Client: Which surface does my nanobody cover on its target, a PqqD family protein from a Desulfurococcaceae archaeon?

The target sequence is MSEEESLRGKIDSSVIEKYMNMRDTKPMRRGNFLGVERDKFYVAVSEEEVYELSPLAYYVWSLCDGEHSVRDIALDISNNANVPYHEVVEPLLIVLEQMQKAGLVEF

The starting nanobody is EVQLQASGGGLVQAGGSLRLSCAASRSLSYLDYFGWYRQAPGKQRELVASIALFGSTYYPDSVKGRFAISRDNAENTVYLQMNSLKPEDTAVYYCNTRNGIGNSFWGQGTQVTVSS

Here is the predicted structure of the unmutated complex.
């Protein structure tokens, strides 16, 4: 069964299309980790731009090393959080888009 | 850019129950955390329940076992079920969400009043 066929009927088709276009890309994180306070992870993109990453966002950011594909990250989250793969896809694409727009990752 | 609409508050007798709803203007997949906060007159706003994107929950001791947070992704809505209500639960309740990069969004409050 193809990966696209396994997702069909479980998530929206526009999300599947975006994922199929992105899944083999290997994003590279940008910025400098400043530290953690409770469950907020601080990353500076510049002197004036510091972001408070959630635990999930920080986990994804840390995996963006130019060697993990988006698909590798999705499978990693699915396995380590015990979440069905189809439930990981849309949230992952969203957090990557948020981080890209903020300058936290580069594709 | 996320709008939140809280509802379901009201007047209830001690020992009673209420269910609060918070409808989001976007898919809940956009939201890493969702929290219910309350603020009584003269007090600081305090967290009473939170739920993470993949379902793990947190409650402070003051409400643990009495309050339950849940989410309905199909309706883009998060709920707070409040049971065994006490007069000290009287407050304005606010819903809050945060995305993965630290942007925070608040709904308008809904009044909960618990009479003895």
């Amino acid at each position: 069964m193809s990966e696209e066929e396994s997702l069909r009927g479980k998530i929206d088709s526009s999300v599947i299309e975006k994922y199929m276009n992105m899944r083999d890309t290997k994003p590279m994180r940008r910025g400098n980790f400043l530290g953690v306070e409770r469950d907020k992870f601080y990353v500076a993109v510049s002197e004036e731009e510091v972001y408070e990453l959630s635990p999930l966002a920080y986990y994804v950011w840390s995996l963006c090393d130019g060697e993990h594909s988006v698909r590798d990250i999705a499978l990693d989250i699915s396995n380590n959080a015990n979440v069905p793969y189809h439930e990981v896809v849309e949230p992952l694409l969203i957090v990557l888009e948020q981080m890209q727009k903020a300058g936290l990752v580069e594709f | 850019e996320v709008q939140l609409q809280a509802s379901g508050g009201g007047l209830v007798q001690a020992g009673g129950s209420l269910r609060l709803s918070c409808a989001a203007s976007r898919s809940l997949s956009y939201l890493d955390y969702f929290g219910w906060y309350r603020q009584a007159p003269g007090k600081q706003r305090e967290l009473v329940a939170s739920i993470a994107l993949f379902g793990s929950t947190y409650y402070p001791d003051s409400v643990k076992g009495r309050f339950a947070i849940s989410r309905d992704n199909a309706e883009n809505t998060v709920y707070l079920q409040m049971n065994s209500l006490k007069p000290e639960d009287t407050a304005v309740y606010y819903c809050n969400t945060r995305n993965g990069i630290g942007n925070s969004f608040w709904g308008q409050g809904t009044q909960v009043t618990v009479s003895s």

Consultant: It covers a largely nonpolar helical patch and the strand beside it. Structures and outcomes here are all computed, so every verdict on binding is a prediction. Numbering is sequential along each chain, without an antibody scheme.

Client: Take glycine 100 to aspartate with isoleucine 101 to leucine, in CDR3. What do the original residues touch?

Consultant: Gly100's backbone hydrogen-bonds to target Ser54 and Gln98, while Ile101 rests on target Tyr51, Leu53, Gln98 and Met99. The candidate is predicted to bind far worse, with no reliable placement on the target. Aspartate may crowd the backbone pairing, or leucine may fit poorly.

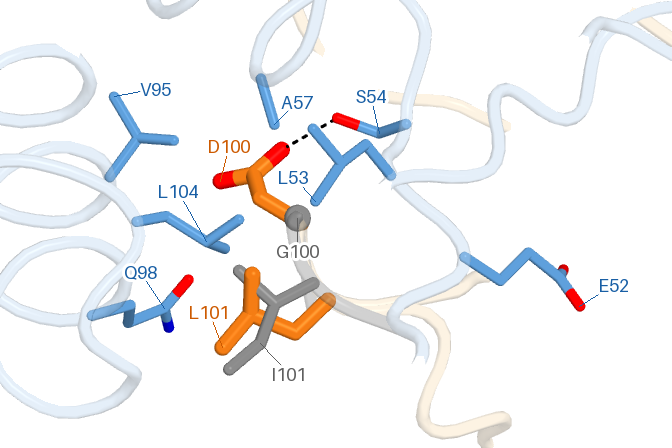
Glycine 100 to aspartate and isoleucine 101 to leucine near target Ser54 and Gln98, with old side chains gray, new ones orange and target residues blue. Throughout, dashed lines are the polar contacts of just the one model drawn; only those that persist from model to model count as bonds in the text.

Client: What about serine 27 to glycine with isoleucine 101 to valine?

Consultant: Ser27 only grazes target Glu90, whereas Ile101 has four partners. These edits are expected to hurt badly, leaving the binding position uncertain. The shorter valine may underfill its site, and glycine may loosen CDR1.

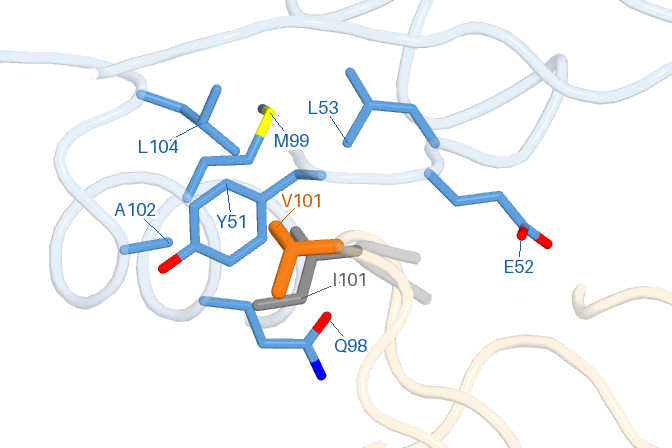
Isoleucine 101 to valine among target Tyr51, Leu53, Gln98 and Met99.

Client: Serine 29 to glycine with glycine 100 to asparagine?

Consultant: Ser29 lies against target Glu90, and Gly100 pairs with target Ser54. This is predicted to destabilize the complex severely, and no clear arrangement emerges. Perhaps the close backbone approach leaves no room for asparagine.

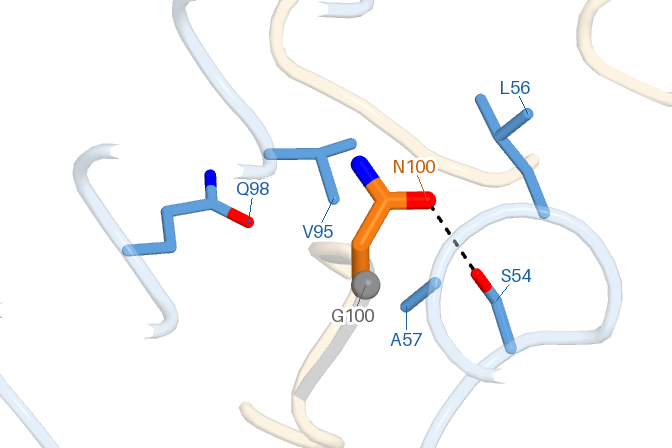
Glycine 100 to asparagine near target Ser54 and Gln98.

Client: Tyrosine 30 to leucine, isoleucine 101 to alanine and glycine 102 to serine?

Consultant: Tyr30 touches target Ile94 and Gln98, Ile101 sits by target Tyr51, and Gly102 pairs backbones with target Glu52. The trio is predicted to bind much worse, without a dependable docking. Alanine gives up most of isoleucine's nonpolar surface, one plausible cause.

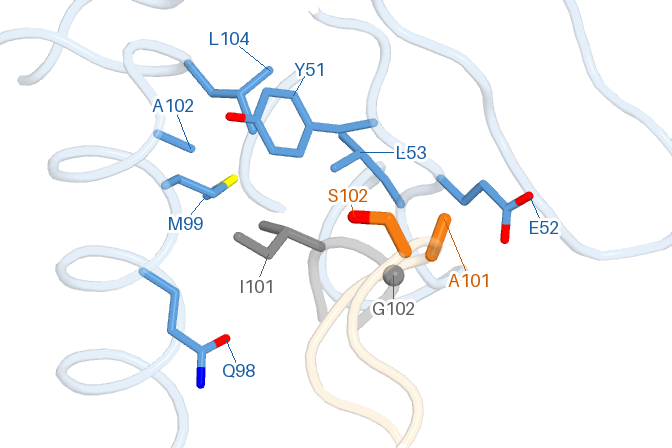
Isoleucine 101 to alanine and glycine 102 to serine, overlaid on the parent's pose near target Tyr51 and Glu52.

Client: Tyrosine 30 to arginine with phenylalanine 54 to lysine?

Consultant: Tyr30 leans on target Ile94, and CDR2's Phe54 nestles among target Leu56, Ile77, Val83, Val88 and Pro91. The pair is expected to hurt greatly, and the binder finds no definite seat. Burying lysine's charge in that hydrophobic patch would probably be costly.

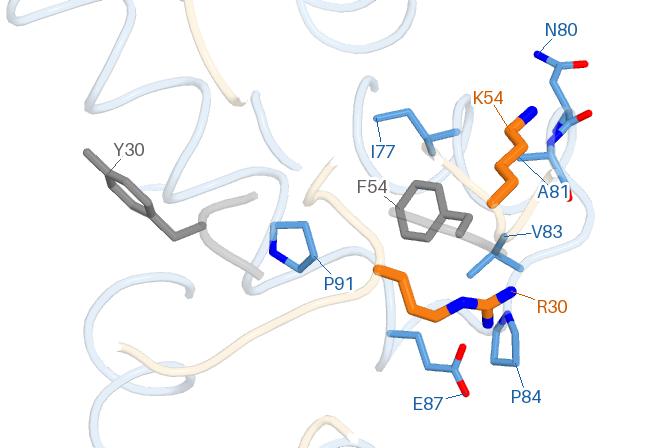
Phenylalanine 54 to lysine and tyrosine 30 to arginine, overlaid on the parent's pose near target Ile77, Val83 and Pro91.

Client: Threonine 57 to proline with asparagine 99 to threonine?

Consultant: Thr57 has no lasting target contact, and Asn99 touches target Gln98. This candidate is predicted to bind better and becomes the parent. Pro57 stays clear, Thr99 brushes target Ser54, and the binder shifts. Its Asp32, Tyr33 and Ala52 gain target Leu56, Asp39 and Pro55 respectively, while Ser29 and Tyr30 lose their earlier contacts. Proline may stiffen CDR2, but neither edit can be credited alone.

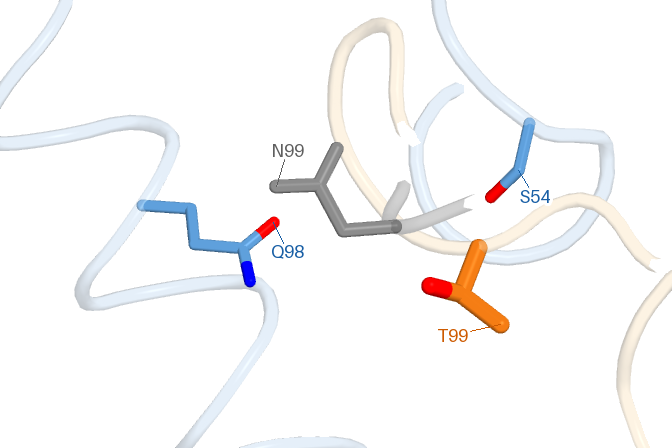
Asparagine 99 to threonine near target Ser54 and Gln98.

Client: Tyrosine 30 to phenylalanine, glycine 100 to serine and glycine 102 to tyrosine?

Consultant: Tyr30 now touches target Val83, while the glycines still pair with target Ser54 and Glu52. The prediction is far worse binding, with no settled placement. Added side chains may obstruct that backbone pairing.

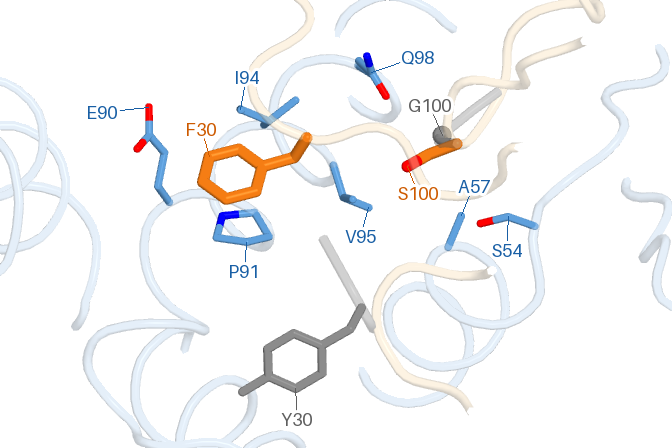
Glycine 100 to serine and tyrosine 30 to phenylalanine near target Ser54, Ile94 and Gln98.

Client: Leucine 31 to threonine with phenylalanine 54 to tyrosine?

Consultant: Leu31 meets target Val83, and Phe54 now lies on target Tyr59, Asn80 and Ala81. Together these are predicted to destabilize the complex substantially. Thr31 loses touch with the target, and Tyr54 retains only Ala81. Reduced packing at either position could be responsible.

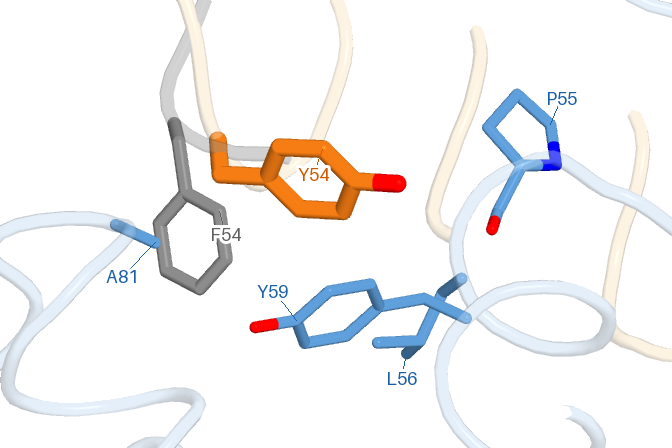
Phenylalanine 54 to tyrosine near target Tyr59 and Ala81, with the old binder overlaid on the new pose.

Client: Arginine 98 to threonine with threonine 99 to aspartate?

Consultant: Arg98 hydrogen-bonds to target Arg38's backbone but presses against the like charge of target Lys40. Thr99 skims target Ser54. The edits are expected to hurt. Thr98 makes no persistent contact, Asp99 grazes target Ser54 and Gln98, and the binder moves, regaining target Glu90 and Ile94 while Tyr33 leaves target Asp39 and Pro55. Aspartate may be partly buried without a good partner.

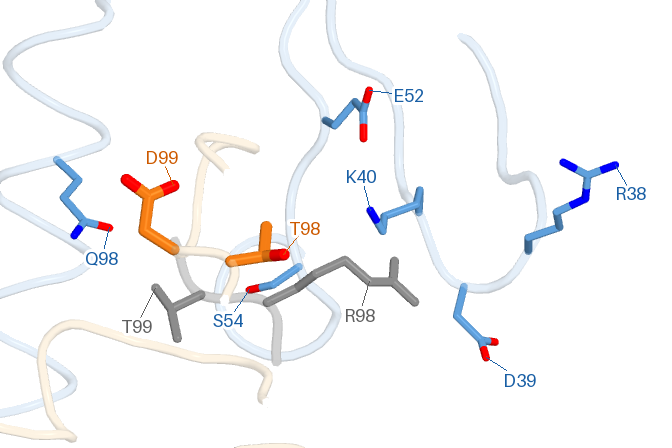
Arginine 98 to threonine and threonine 99 to aspartate near target Arg38, Lys40 and Ser54.

Client: Leucine 53 to methionine with isoleucine 101 to leucine?

Consultant: The binder's Leu53 covers target Pro55, Leu56 and Tyr59, and Ile101 meets target Tyr51, Gln98, Met99 and Leu104. This is predicted to bind much worse, with the docking unresolved. Both edits stay hydrophobic, so shape may matter.

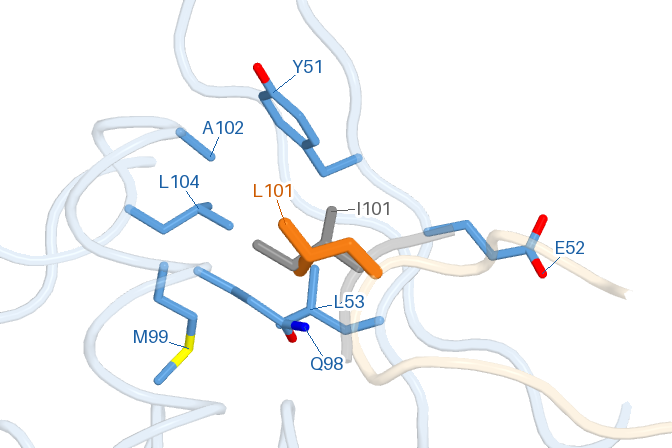
Isoleucine 101 to leucine among target Tyr51, Gln98, Met99 and Leu104.

Client: Glycine 100 to glutamine with isoleucine 101 to tryptophan?

Consultant: Gly100 bonds to target Ser54, with Ile101 tucked against target Tyr51 and Leu104. Severe destabilization is predicted, and no trustworthy arrangement remains. The extra bulk probably keeps CDR3 off the strand.

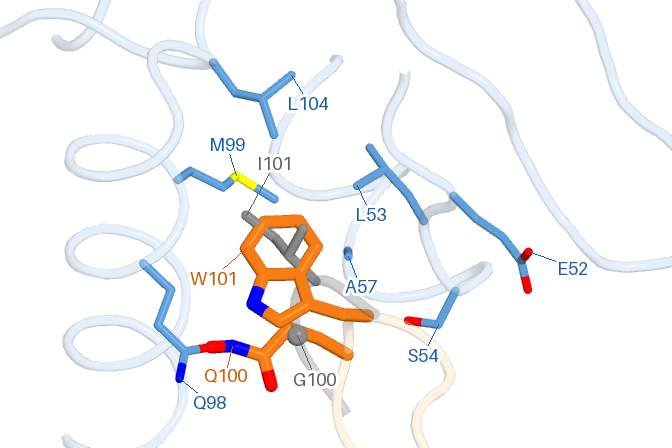
Glycine 100 to glutamine and isoleucine 101 to tryptophan near target Ser54, Gln98 and Leu104.

Client: Aspartate 32 to glutamate with phenylalanine 54 to proline?

Consultant: Asp32 hydrogen-bonds to target Ser54 and the backbone of target Leu56, while Phe54 covers target Tyr59, Asn80 and Ala81. Expect these to hurt considerably. Glu32 disengages, Pro54 just reaches target Tyr59, and the binder's Leu53 loses target Leu56. Glutamate may be too long for those bonds, and proline too small to replace the ring.

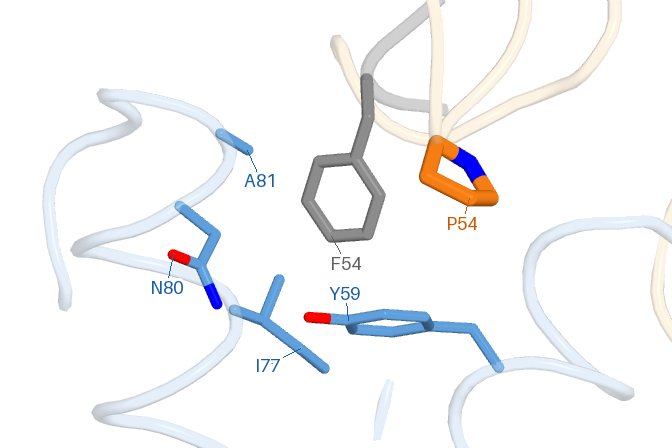
Phenylalanine 54 to proline near target Tyr59, Asn80 and Ala81.

Client: Leucine 31 to phenylalanine, alanine 52 to glutamate and arginine 98 to threonine?

Consultant: Leu31 touches target Val83, Ala52 target Pro55, and Arg98 target Arg38 and Lys40. The combination is predicted to stabilize the complex and becomes the parent. Phe31 and Thr98 have no sustained contacts, and Glu52 only brushes target Pro55. The binder shifts, returning Phe54 to its original hydrophobic patch, Ser29 to target Glu90 and Tyr30 to target Gln98. Removing repulsion with Lys40 may contribute, but Thr98 also appears in a weaker candidate, so the cause is uncertain.

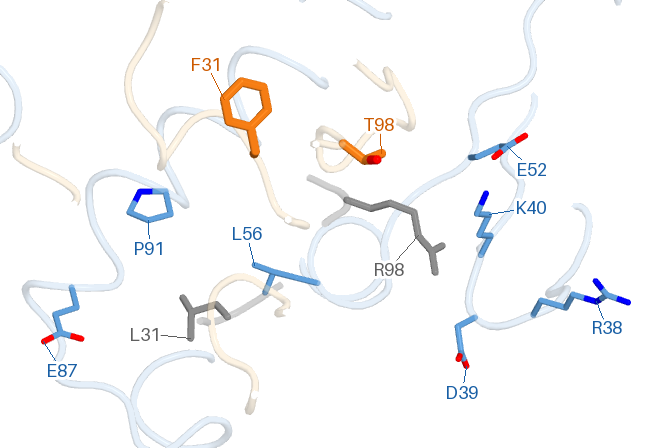
Arginine 98 to threonine and leucine 31 to phenylalanine, with target Arg38, Lys40, Leu56 and Pro91.

Client: Phenylalanine 54 to isoleucine with glycine 100 to valine?

Consultant: Phe54 sits among target Leu56, Ile77, Val83, Val88 and Pro91, and Gly100 pairs with target Ser54. Binding is predicted to be far worse, with no credible placement. Valine may block the pairing, and isoleucine lacks the ring's broad face.

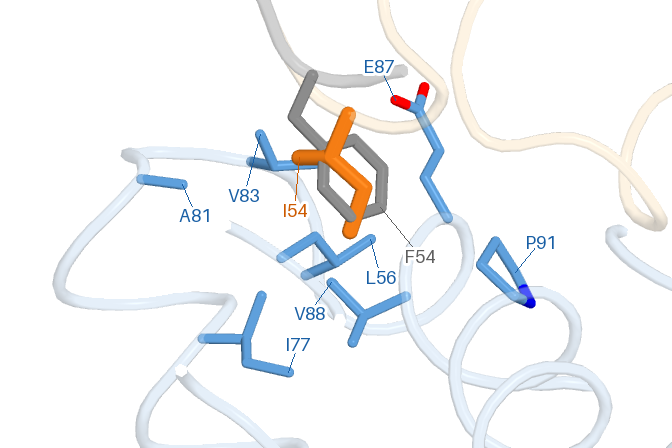
Phenylalanine 54 to isoleucine among target Leu56, Ile77, Val83 and Pro91.

Client: Leucine 53 to tyrosine with phenylalanine 54 to proline?

Consultant: The binder's Leu53 rests on target Pro91, beside the patch holding Phe54. These edits are expected to hurt a great deal. Tyr53 reaches target Leu56, but Pro54 holds no contact, which probably leaves the patch unfilled.

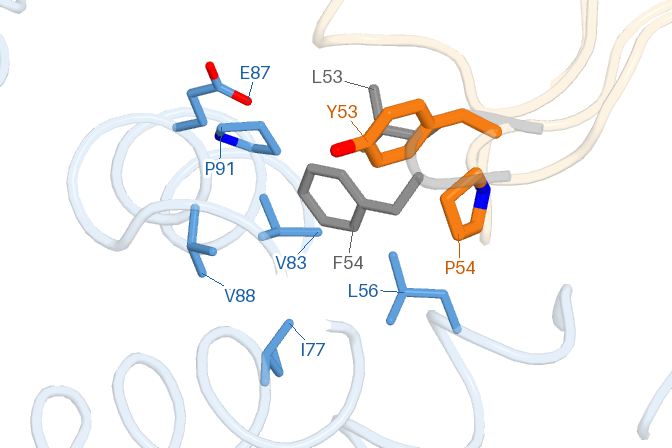
Leucine 53 to tyrosine and phenylalanine 54 to proline near target Leu56, Val83 and Pro91.

Client: Tyrosine 30 to tryptophan, glycine 100 to histidine and isoleucine 101 to arginine?

Consultant: Tyr30 has a backbone hydrogen bond with target Gln98, Gly100 pairs with target Ser54, and Ile101 contacts target Tyr51, Leu53, Gln98, Met99 and Leu104. This is predicted to destabilize the complex sharply, leaving its geometry undefined. All three add bulk, and arginine brings charge to a mostly nonpolar site.

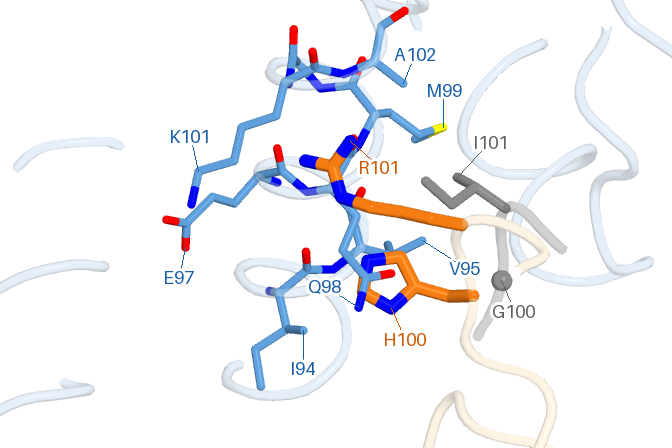
Glycine 100 to histidine and isoleucine 101 to arginine, overlaid on the parent's pose near target Gln98 and Met99.

Client: Tyrosine 30 to serine with phenylalanine 54 to tyrosine?

Consultant: Tyr30 offers only that backbone bond to target Gln98, and Phe54 occupies the hydrophobic patch. The candidate is predicted to bind better, so both edits are kept. Ser30 preserves the bond, suggesting that its ring is dispensable here. Tyr54 packs against target Leu56, Ile77 and Val83, while Ile101 loses target Leu53. These contacts don't explain the gain. Tyr54 fares badly alongside Thr31 in the earlier parent, so its value may depend on context.

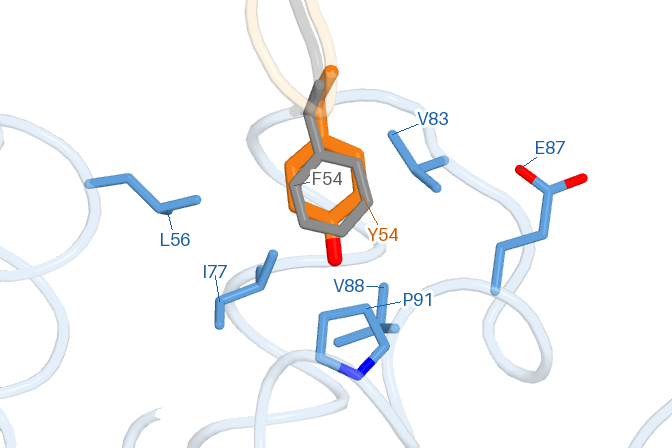
Phenylalanine 54 to tyrosine among target Leu56, Ile77 and Val83.

Client: Which design is best overall?

Consultant: That last candidate, which is predicted to bind far better than the start, with a confidently modelled interface. It carries the new Ser30, Phe31, Glu52, Tyr54, Pro57, Thr98 and Thr99.

Its sequence is EVQLQASGGGLVQAGGSLRLSCAASRSLSSFDYFGWYRQAPGKQRELVASIELYGSPYYPDSVKGRFAISRDNAENTVYLQMNSLKPEDTAVYYCNTTTGIGNSFWGQGTQVTVSS

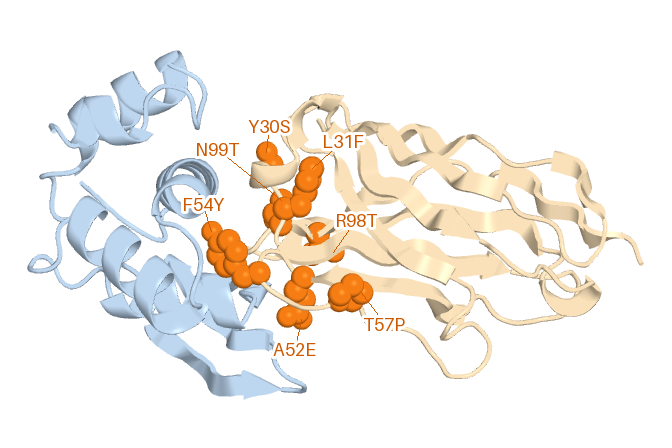
The final complex, with the target pale blue, the binder pale orange and side chains that differ from the start as orange spheres.

Client: So what does this target want from a binder?

Consultant: The predictions favor a CDR3 with Gly100 and Gly102 pairing backbones with target Ser54 and Glu52, and Ile101 packing against target Tyr51, Gln98 and Leu104. In CDR2 they favor an aromatic ring at 54 on target Leu56, Ile77 and Val83, with Leu53 covering target Leu56 and Pro91. Short polar residues suit CDR1, where Ser29, Ser30's backbone and Asp32 hydrogen-bond to target Glu90, Gln98 and Ser54 respectively.

Since the edits always come in combination, individual effects remain inferences. Still, the predictions argue against lengthening Asp32, putting a charged or nonaromatic residue at 54, or replacing Gly100, Ile101 or Gly102, even conservatively.